# Mutational Analysis of a Minibinder Against a Thiol:Disulfide Interchange Protein

The target is a thiol:disulfide interchange protein.

Target sequence: MINLFSKSFSTTSPALPKVALLALAVAITGCNSNSTEAKQNQPTTSKTASSSESDAAVVKAIEDNLKASGIEQKILSAVPTSMENIYWVNAEGAPAFYSDKEGRHIILGQILEVGQSQPIEISTELRAKIAKEKLAAVPKDELIIYPAKGATKAVIYSFTDADCPYCTKMHSEMEQLNAEGIEVRYLAWPRSQDSLPKMESIWCSDDPKSAMDKAKKGEPLSSPKCDSPVQSHIELGVSLGVSGTPAVFTESGVQIGGYLPAKDMAAAAIANK

Starting binder sequence: MKKPQNLLFLFFKIAAEELKENPDDEAVLTIVERMYILLKDRGENDEEEVEEIFDEAMDVVEEYRRRQ

Predicted structure:
């Protein structure tokens, strides 16, 4: 957790406050601290995480203030956080962010709660709830699915790029992941304009699994045309704060990593299913 | 004619400035490239402005890499 802040290197030069976009990308460690302590310490009457609902007045305030600054934006929700006057905000077609109740400030970055065991990023549960809903809404025929061998112990969604070395390494370990009871579902995340047509060729293939296998090996692909889901997968990844690949989410929406070796990935997937 | 801004464009501008200040940060580079892809596909912003911002940031990254 603390090591994530050392990437911004306050000693090298004053980083612009906008390192927040990088911090959004590195929330992976905060997701791994999704501990069972919250369950053990909660009162019985509050068995679930906060069921906080969007505050329509805060939504309107954000939209009005953005418009006053020349920014036209639909805000989908503004949900209270554990910090008074701080809301977690989902915008249509843009990464989520924090705002105050008056909708006058945008905070790009992480807010860590400390003083317990490990630091916890305060949007973690809210991000997981949203990710769970959005990932569940992806039609299965848009996913490239590698089923578990035998009984499925956990499902993971991986935003992947065929040209990413760590994505290739994870893919080379697919047999072990499946043998550990993990089903892997790929979503497209081309990292560059050059990757985009390759990812579309994979998803438009008659056999997307074979095309993915070839692409991860650097083998030539045919270039079939179709109305691919790649663009909608990019939009989904942006809304979920995906910044690097692989970006791995459990079925419950918990982000468990970038790349982890297969044994560690399987353990994390099962622990956070 | 200048099109209205949206949050994706605002965040893209901020990320591009961050990249110019930290040209060796691969995570920020990835973010900038992802947002650029979406901005180009949506066509809801001034295309010339999006291209100028992106090209300026990439030029800084290329110059940094040349010096390594």
């Amino acid at each position: 957790m603390i090591n994530l802040f050392s990437k911004s290197f306050s000693t090298t030069s004053p980083a612009l406050p906008k390192v927040a976009l990088l911090a959004l990308a590195v929330a992976i460690t905060g997701c791994n601290s999704n501990s069972t302590e919250a369950k053990q310490n909660q009162p019985t009457t509050s068995k679930t995480a906060s069921s906080s609902e969007s505050d329509a007045a805060v939504v309107k305030a954000i939209e009005d203030n953005l418009k006053a600054s020349g920014i036209e934006q639909k805000i989908l929700s503004a949900v209270p956080t554990s910090m008074e006057n701080i809301y977690w905000v989902n915008a249509e077609g843009a990464p989520a962010f924090y705002s105050d109740k008056e909708g006058r400030h945008i905070i790009l970055g992480q807010i860590l709660e400390v003083g317990q065991s490990q630091p916890i990023e305060i949007s973690t549960e809210l991000r997981a709830k949203i990710a769970k809903e959005k990932l569940a809404a992806v039609p299965k025929d848009e996913l490239i699915i590698y089923p578990a061998k035998g009984a499925t112990k956990a499902v993971i969604y991986s935003f992947t790029d065929a040209d990413c070395p760590y994505c290739t390494k994870m893919h080379s370990e697919m047999e072990q992941l499946n043998a550990e009871g993990i089903e892997v579902r790929y979503l497209a995340w081309p990292r560059s304009q050059d990757s985009l047509p390759k990812m579309e060729s994979i998803w438009c293939s008659d056999d997307p699994k074979s095309a993915m296998d070839k692409a991860k090996k650097g083998e030539p692909l045919s270039s079939p045309k179709c109305d691919s889901p790649v663009q909608s997968h990019i939009e989904l990844g942006v809304s979920l704060g995906v910044s690097g690949t692989p970006a791995v989410f459990t079925e419950s929406g918990v982000q468990i990593g970038g790349y982890l070796p297969a044994k560690d990935m399987a353990a994390a997937a099962i622990a956070n299913k | 004619m200048k099109k209205p801004q949206n949050l994706l464009f605002l965040f893209f501008k901020i990320a591009a400035e961050e990249l110019k200040e930290n040209p060796d940060d691969e995570a920020v580079l990835t973010i900038v490239e992802r947002m650029y892809i979406l901005l180009k596909d949506r066509g809801e912003n001034d295309e010339e402005e999006v291209e100028e911002i992106f090209d300026e940031a990439m030029d800084v990254v290329e110059e940094y890499r040349r010096r390594q």

Every structure and binding outcome here comes from computation rather than experiment.

## 1. Q5I, L7R and L38V

In the starting binder, the first parent, loop residue Q5 forms a backbone hydrogen bond with target E72. L7, in helix 1, lies against target L66, I71, Q73 and F97, while L38, in helix 2, meets target I234, E235 and V238.

The predicted outcome of Q5I, L7R and L38V is a large loss of binding, and the parent is kept. No reliable bound arrangement emerges. Placing charged arginine in a largely hydrophobic site is a plausible cause, although this design cannot separate the mutations.

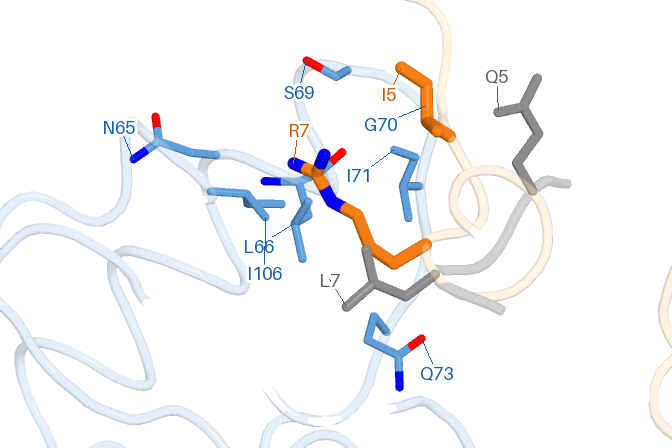
L7R and Q5I overlaid on the parent's pose near target L66, I71 and Q73, with old side chains gray, new ones orange and target residues blue. These views use one predicted model apiece and draw its polar contacts as dashes; the text counts only contacts that most of the models share.

## 2. Q5M

Q5M replaces the loop glutamine whose backbone pairs with target E72. Against the parent, the variant's predicted binding is about equivalent, and it is not adopted.

M5 keeps the hydrogen bond and adds contact with target I71. A bond between backbones needs no particular side chain, which probably explains the tolerance.

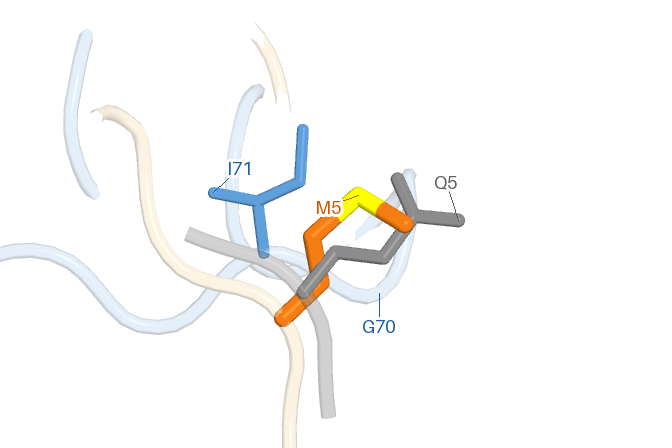
Q5M beside target G70 and I71.

## 3. P4L, E21V and I37H

Binder loop residue P4 rests on target E72, E21 in helix 1 has no lasting target contact, and I37 in helix 2 meets target Q193. Binding after P4L, E21V and I37H is predicted to be far worse than that of the parent, which stays.

The binder can no longer be placed with confidence. Losing proline's rigidity or isoleucine's nonpolar surface might matter, but no single mutation can be blamed.

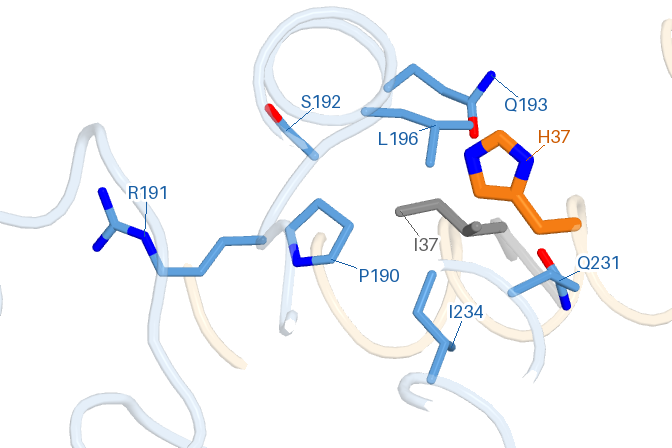
I37H overlaid on the parent's pose near target Q193, L196 and I234.

## 4. N6Y

Binder loop residue N6 only grazes target I71, E72 and Q73. The design carrying N6Y is predicted to underperform the parent and is set aside.

Y6 rests against target E72, but the binder shifts, and its L7 trades contact with target L66 for A94. Accommodating the bulky ring may disturb the neighboring leucine's fit.

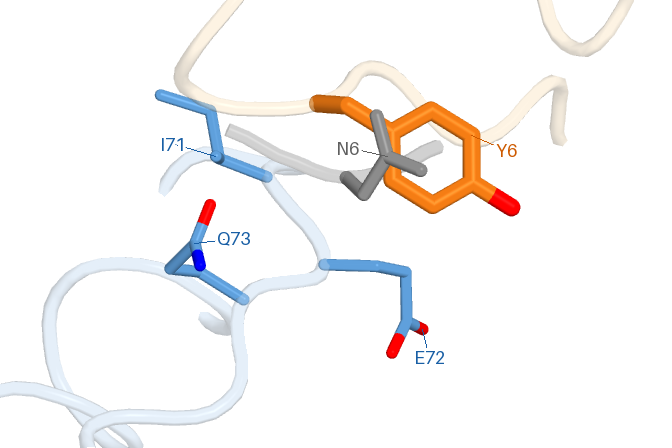
N6Y with target I71, E72 and Q73.

## 5. E18D

E18D shortens an acidic side chain in helix 1 that has no persistent target contact. The computed outcome is no real change in binding, so the parent remains.

D18 likewise finds no steady partner, consistent with a conservative change outside the main interface.

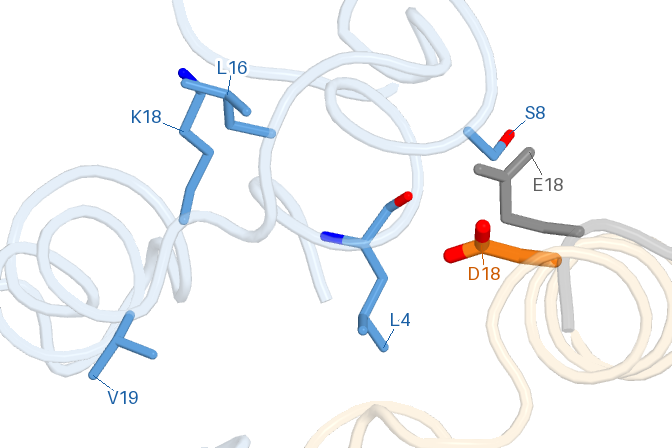
E18D with target L16, K18 and V19.

## 6. L8E

L8E puts a charge in helix 1 where leucine lightly brushes target Q73, G93, A94, P95 and V238. Compared with the parent, the variant is predicted to bind far worse and is discarded.

E8 contacts target G93 and the binder moves, with its M35 leaving target P95 and new contacts forming elsewhere. A carboxylate is probably costly to strip of water in these mostly nonpolar surroundings, however slight the original contacts.

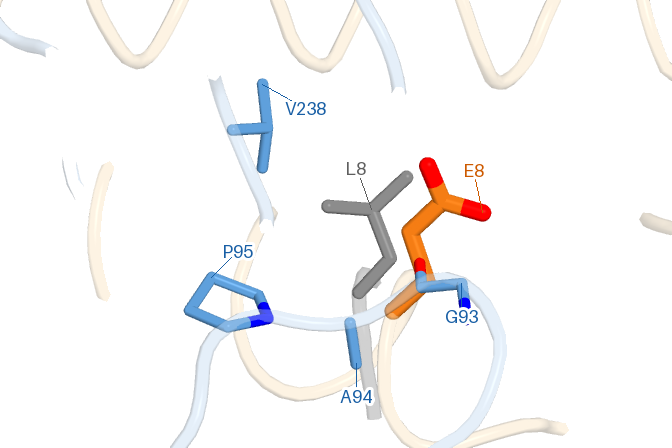
L8E near target G93, A94, P95 and V238.

## 7. L7S, T30S and R42H

Binder L7 occupies the patch around target L66 and F97. In helix 2, T30 touches target S243, while R42 hydrogen-bonds to the backbone of target G93 and forms a salt bridge with E235. Modelled binding after L7S, T30S and R42H is far worse than that of the parent, which is retained.

No dependable complex is obtained. Serine cannot match leucine's hydrophobic bulk, and mostly neutral histidine is a poor salt-bridge partner, so either change could contribute.

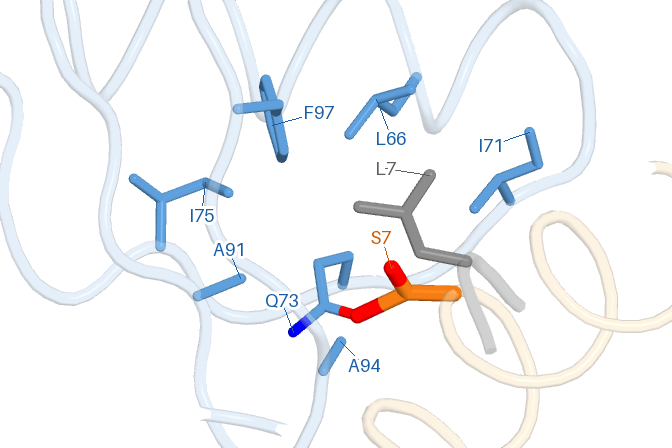
L7S among target L66, I71, Q73 and F97.

## 8. L7K

L7K changes only the leucine lying against target L66, I71, Q73 and F97. This design is predicted to underperform the parent by a wide margin and is dropped.

Its placement on the target is uncertain, so no new contacts can be assigned. The patch appears to need a nonpolar occupant, which also fits the losses in the designs containing L7R and L7S.

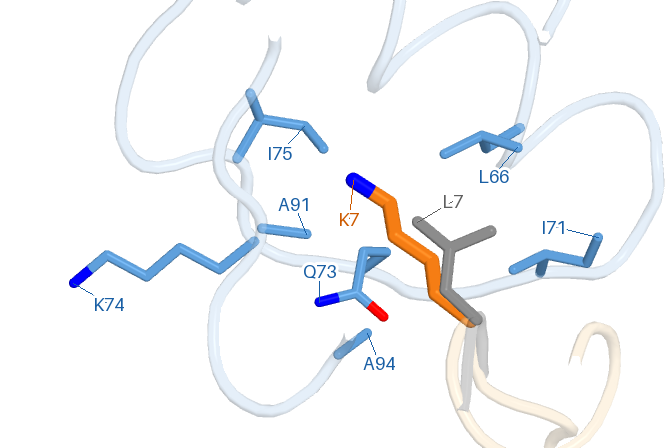
L7K overlaid on the parent's pose near target L66, I71 and Q73.

## 9. E18V, T30Y and R42L

Binder E18 lacks a steady partner, T30 meets target S243, and R42 engages target G93 and E235. The predicted outcome of E18V, T30Y and R42L is a large loss of binding, leaving the parent in place.

The binder shifts, and Y30 hydrogen-bonds to target R191 and T245, while V18 and L42 make no lasting contact. The missing salt bridge or the bulk of tyrosine may outweigh the new bonds.

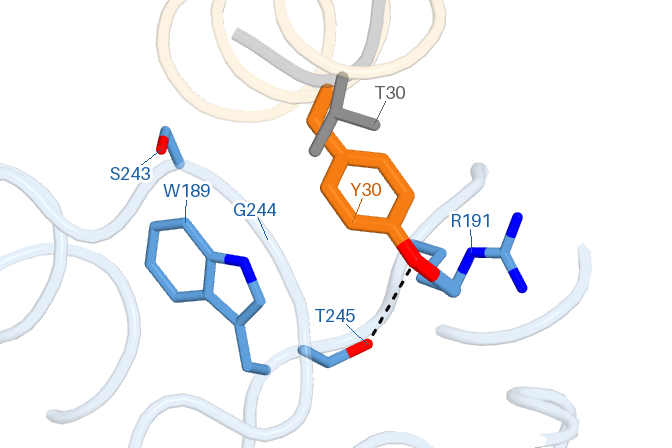
T30Y with target R191, G244 and T245.

## 10. E17Q, T30N and R42K

E17Q neutralizes a helix 1 residue without steady target contact, T30N alters the neighbor of target S243, and R42K replaces the partner of target G93 and E235. Against the parent, predicted binding is judged better, and this design becomes the new parent.

N30 hydrogen-bonds to target W189, and K42 keeps the salt bridge with E235 while losing G93. Binder Q17 remains unengaged, and I37 gains contact with target L196. A compact polar group at position 30 and a preserved charge at 42 plausibly suit the site, though their contributions are not isolated.

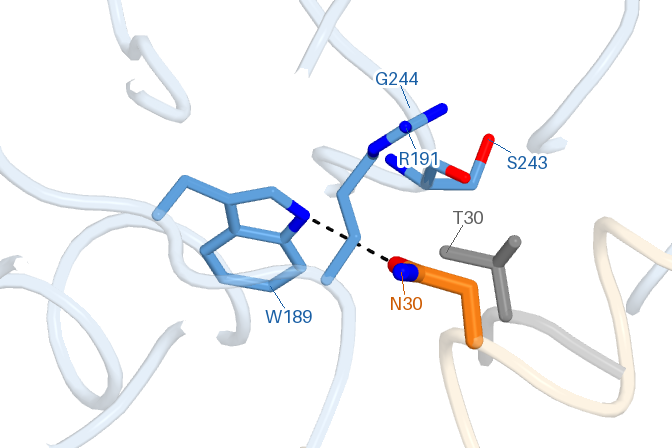
T30N with target W189, R191 and S243.

## 11. R34V, L38A and K42E

In helix 2, R34 lies against target W189, P190, R191 and I234, hydrogen-bonding to the backbone of P190 and R191. Binder L38 meets target I234, E235 and V238, and K42 pairs with E235. Expected binding after R34V, L38A and K42E is on par with that of the parent, which is kept.

V34 retains only target W189, A38 skims I234, and E42 has no stable partner. Gains elsewhere, including binder E33 against target S192 and Y36 against Q193, might compensate, but the contacts do not readily explain such tolerance.

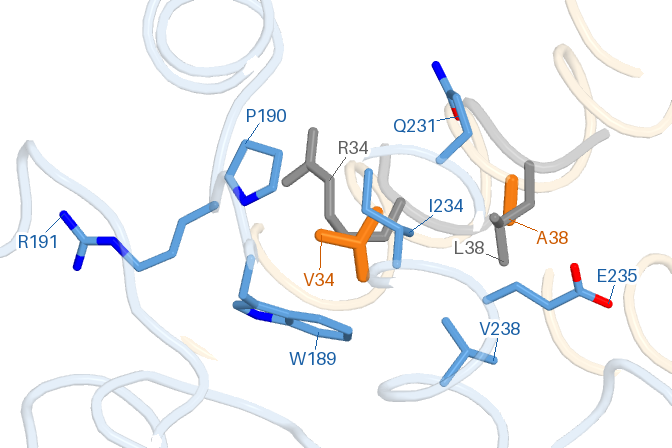
R34V and L38A with target W189, P190, I234 and E235.

## 12. P4N

P4N removes the loop proline resting on target E72. The binder carrying it roughly matches the parent in predicted binding and is not carried forward.

N4 makes no lasting contact, suggesting that neither proline's rigidity nor its packing is essential.

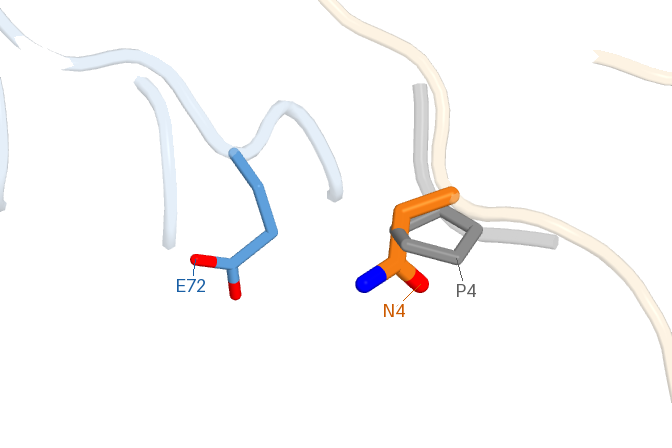
P4N beside target E72.

## 13. R34M

R34M replaces the helix 2 arginine that spans target W189, P190, R191 and I234 and bonds to the target backbone. The predicted outcome is a gain in binding, making this design the parent.

M34 gives up those hydrogen bonds and fits against target W189, P190, S192 and I234. Binder N30 now bonds to the backbone of target P190 and leans on W189, while E33 reaches target S192. Flexible, uncharged methionine probably suits this largely nonpolar surface, leaving asparagine to satisfy the backbone.

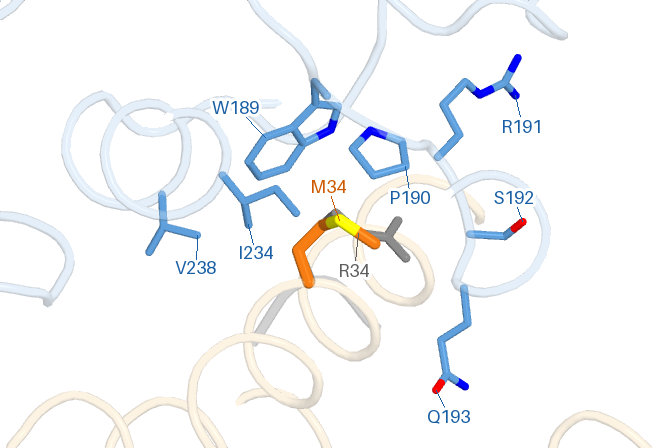
R34M among target W189, P190, S192 and I234.

## 14. Q5E, L38V and N45V

In the parent, Q5 forms backbone hydrogen bonds with target G70 and E72, L38 meets target I234, E235 and V238, and loop residue N45 has no steady contact. The variant with Q5E, L38V and N45V is predicted to bind better than the parent and replaces it.

E5 keeps the bond to target E72 and touches I71, V38 retains target I234 and E235, and V45 stays unengaged. Binder F11 gains target A94, while M35 loses target P95 and F54 loses target Q193. These mixed changes offer no clear explanation, but they suggest that L38V was not the main liability in design 1.

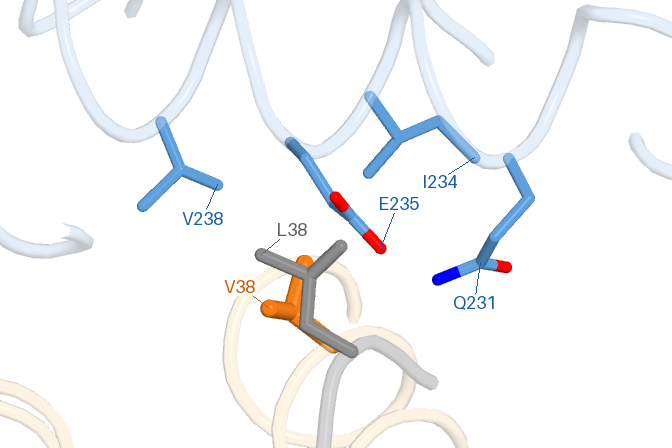
L38V with target Q231, I234, E235 and V238.

## The resulting binder and the target's preferences

Design 14 is the best overall, with predicted binding far better than that of the start. It carries Q5E, E17Q, T30N, R34M, L38V, R42K and N45V, and its interface is modelled with confidence.

Final binder sequence: MKKPENLLFLFFKIAAQELKENPDDEAVLNIVEMMYIVLKDKGEVDEEEVEEIFDEAMDVVEEYRRRQ

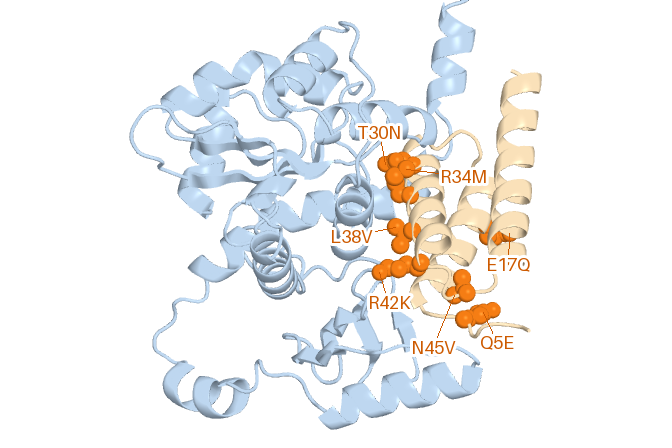
The final complex, with the target pale blue, the binder pale orange and side chains that differ from the start as orange spheres.

The predictions favor a nonpolar face on helix 1. Leucine at position 7 sits against target L66, Q73 and F97, and F11, never mutated here, covers target A94, P95, F97, I106 and L108. Charge at binder position 7 or 8 is strongly disfavored. The preceding loop holds target E72 through its backbone and accepts some variation at positions 4 and 5, whereas tyrosine at 6 is best avoided.

On helix 2, the clearest predicted preference is for methionine over arginine at position 34, against target W189, P190 and I234. Other features have support only from combined mutations: asparagine rather than tyrosine at 30 to hydrogen-bond with the target's W189 loop, isoleucine at 37 against target Q193 and L196, and a modest nonpolar residue at 38 beside target I234. Lysine at 42 complements target E235, although design 11 suggests that this salt bridge is dispensable in some backgrounds. Overall, the predictions favor hydrophobic packing supported by compact polar groups, and disfavor mutations that gain contacts while displacing the binder.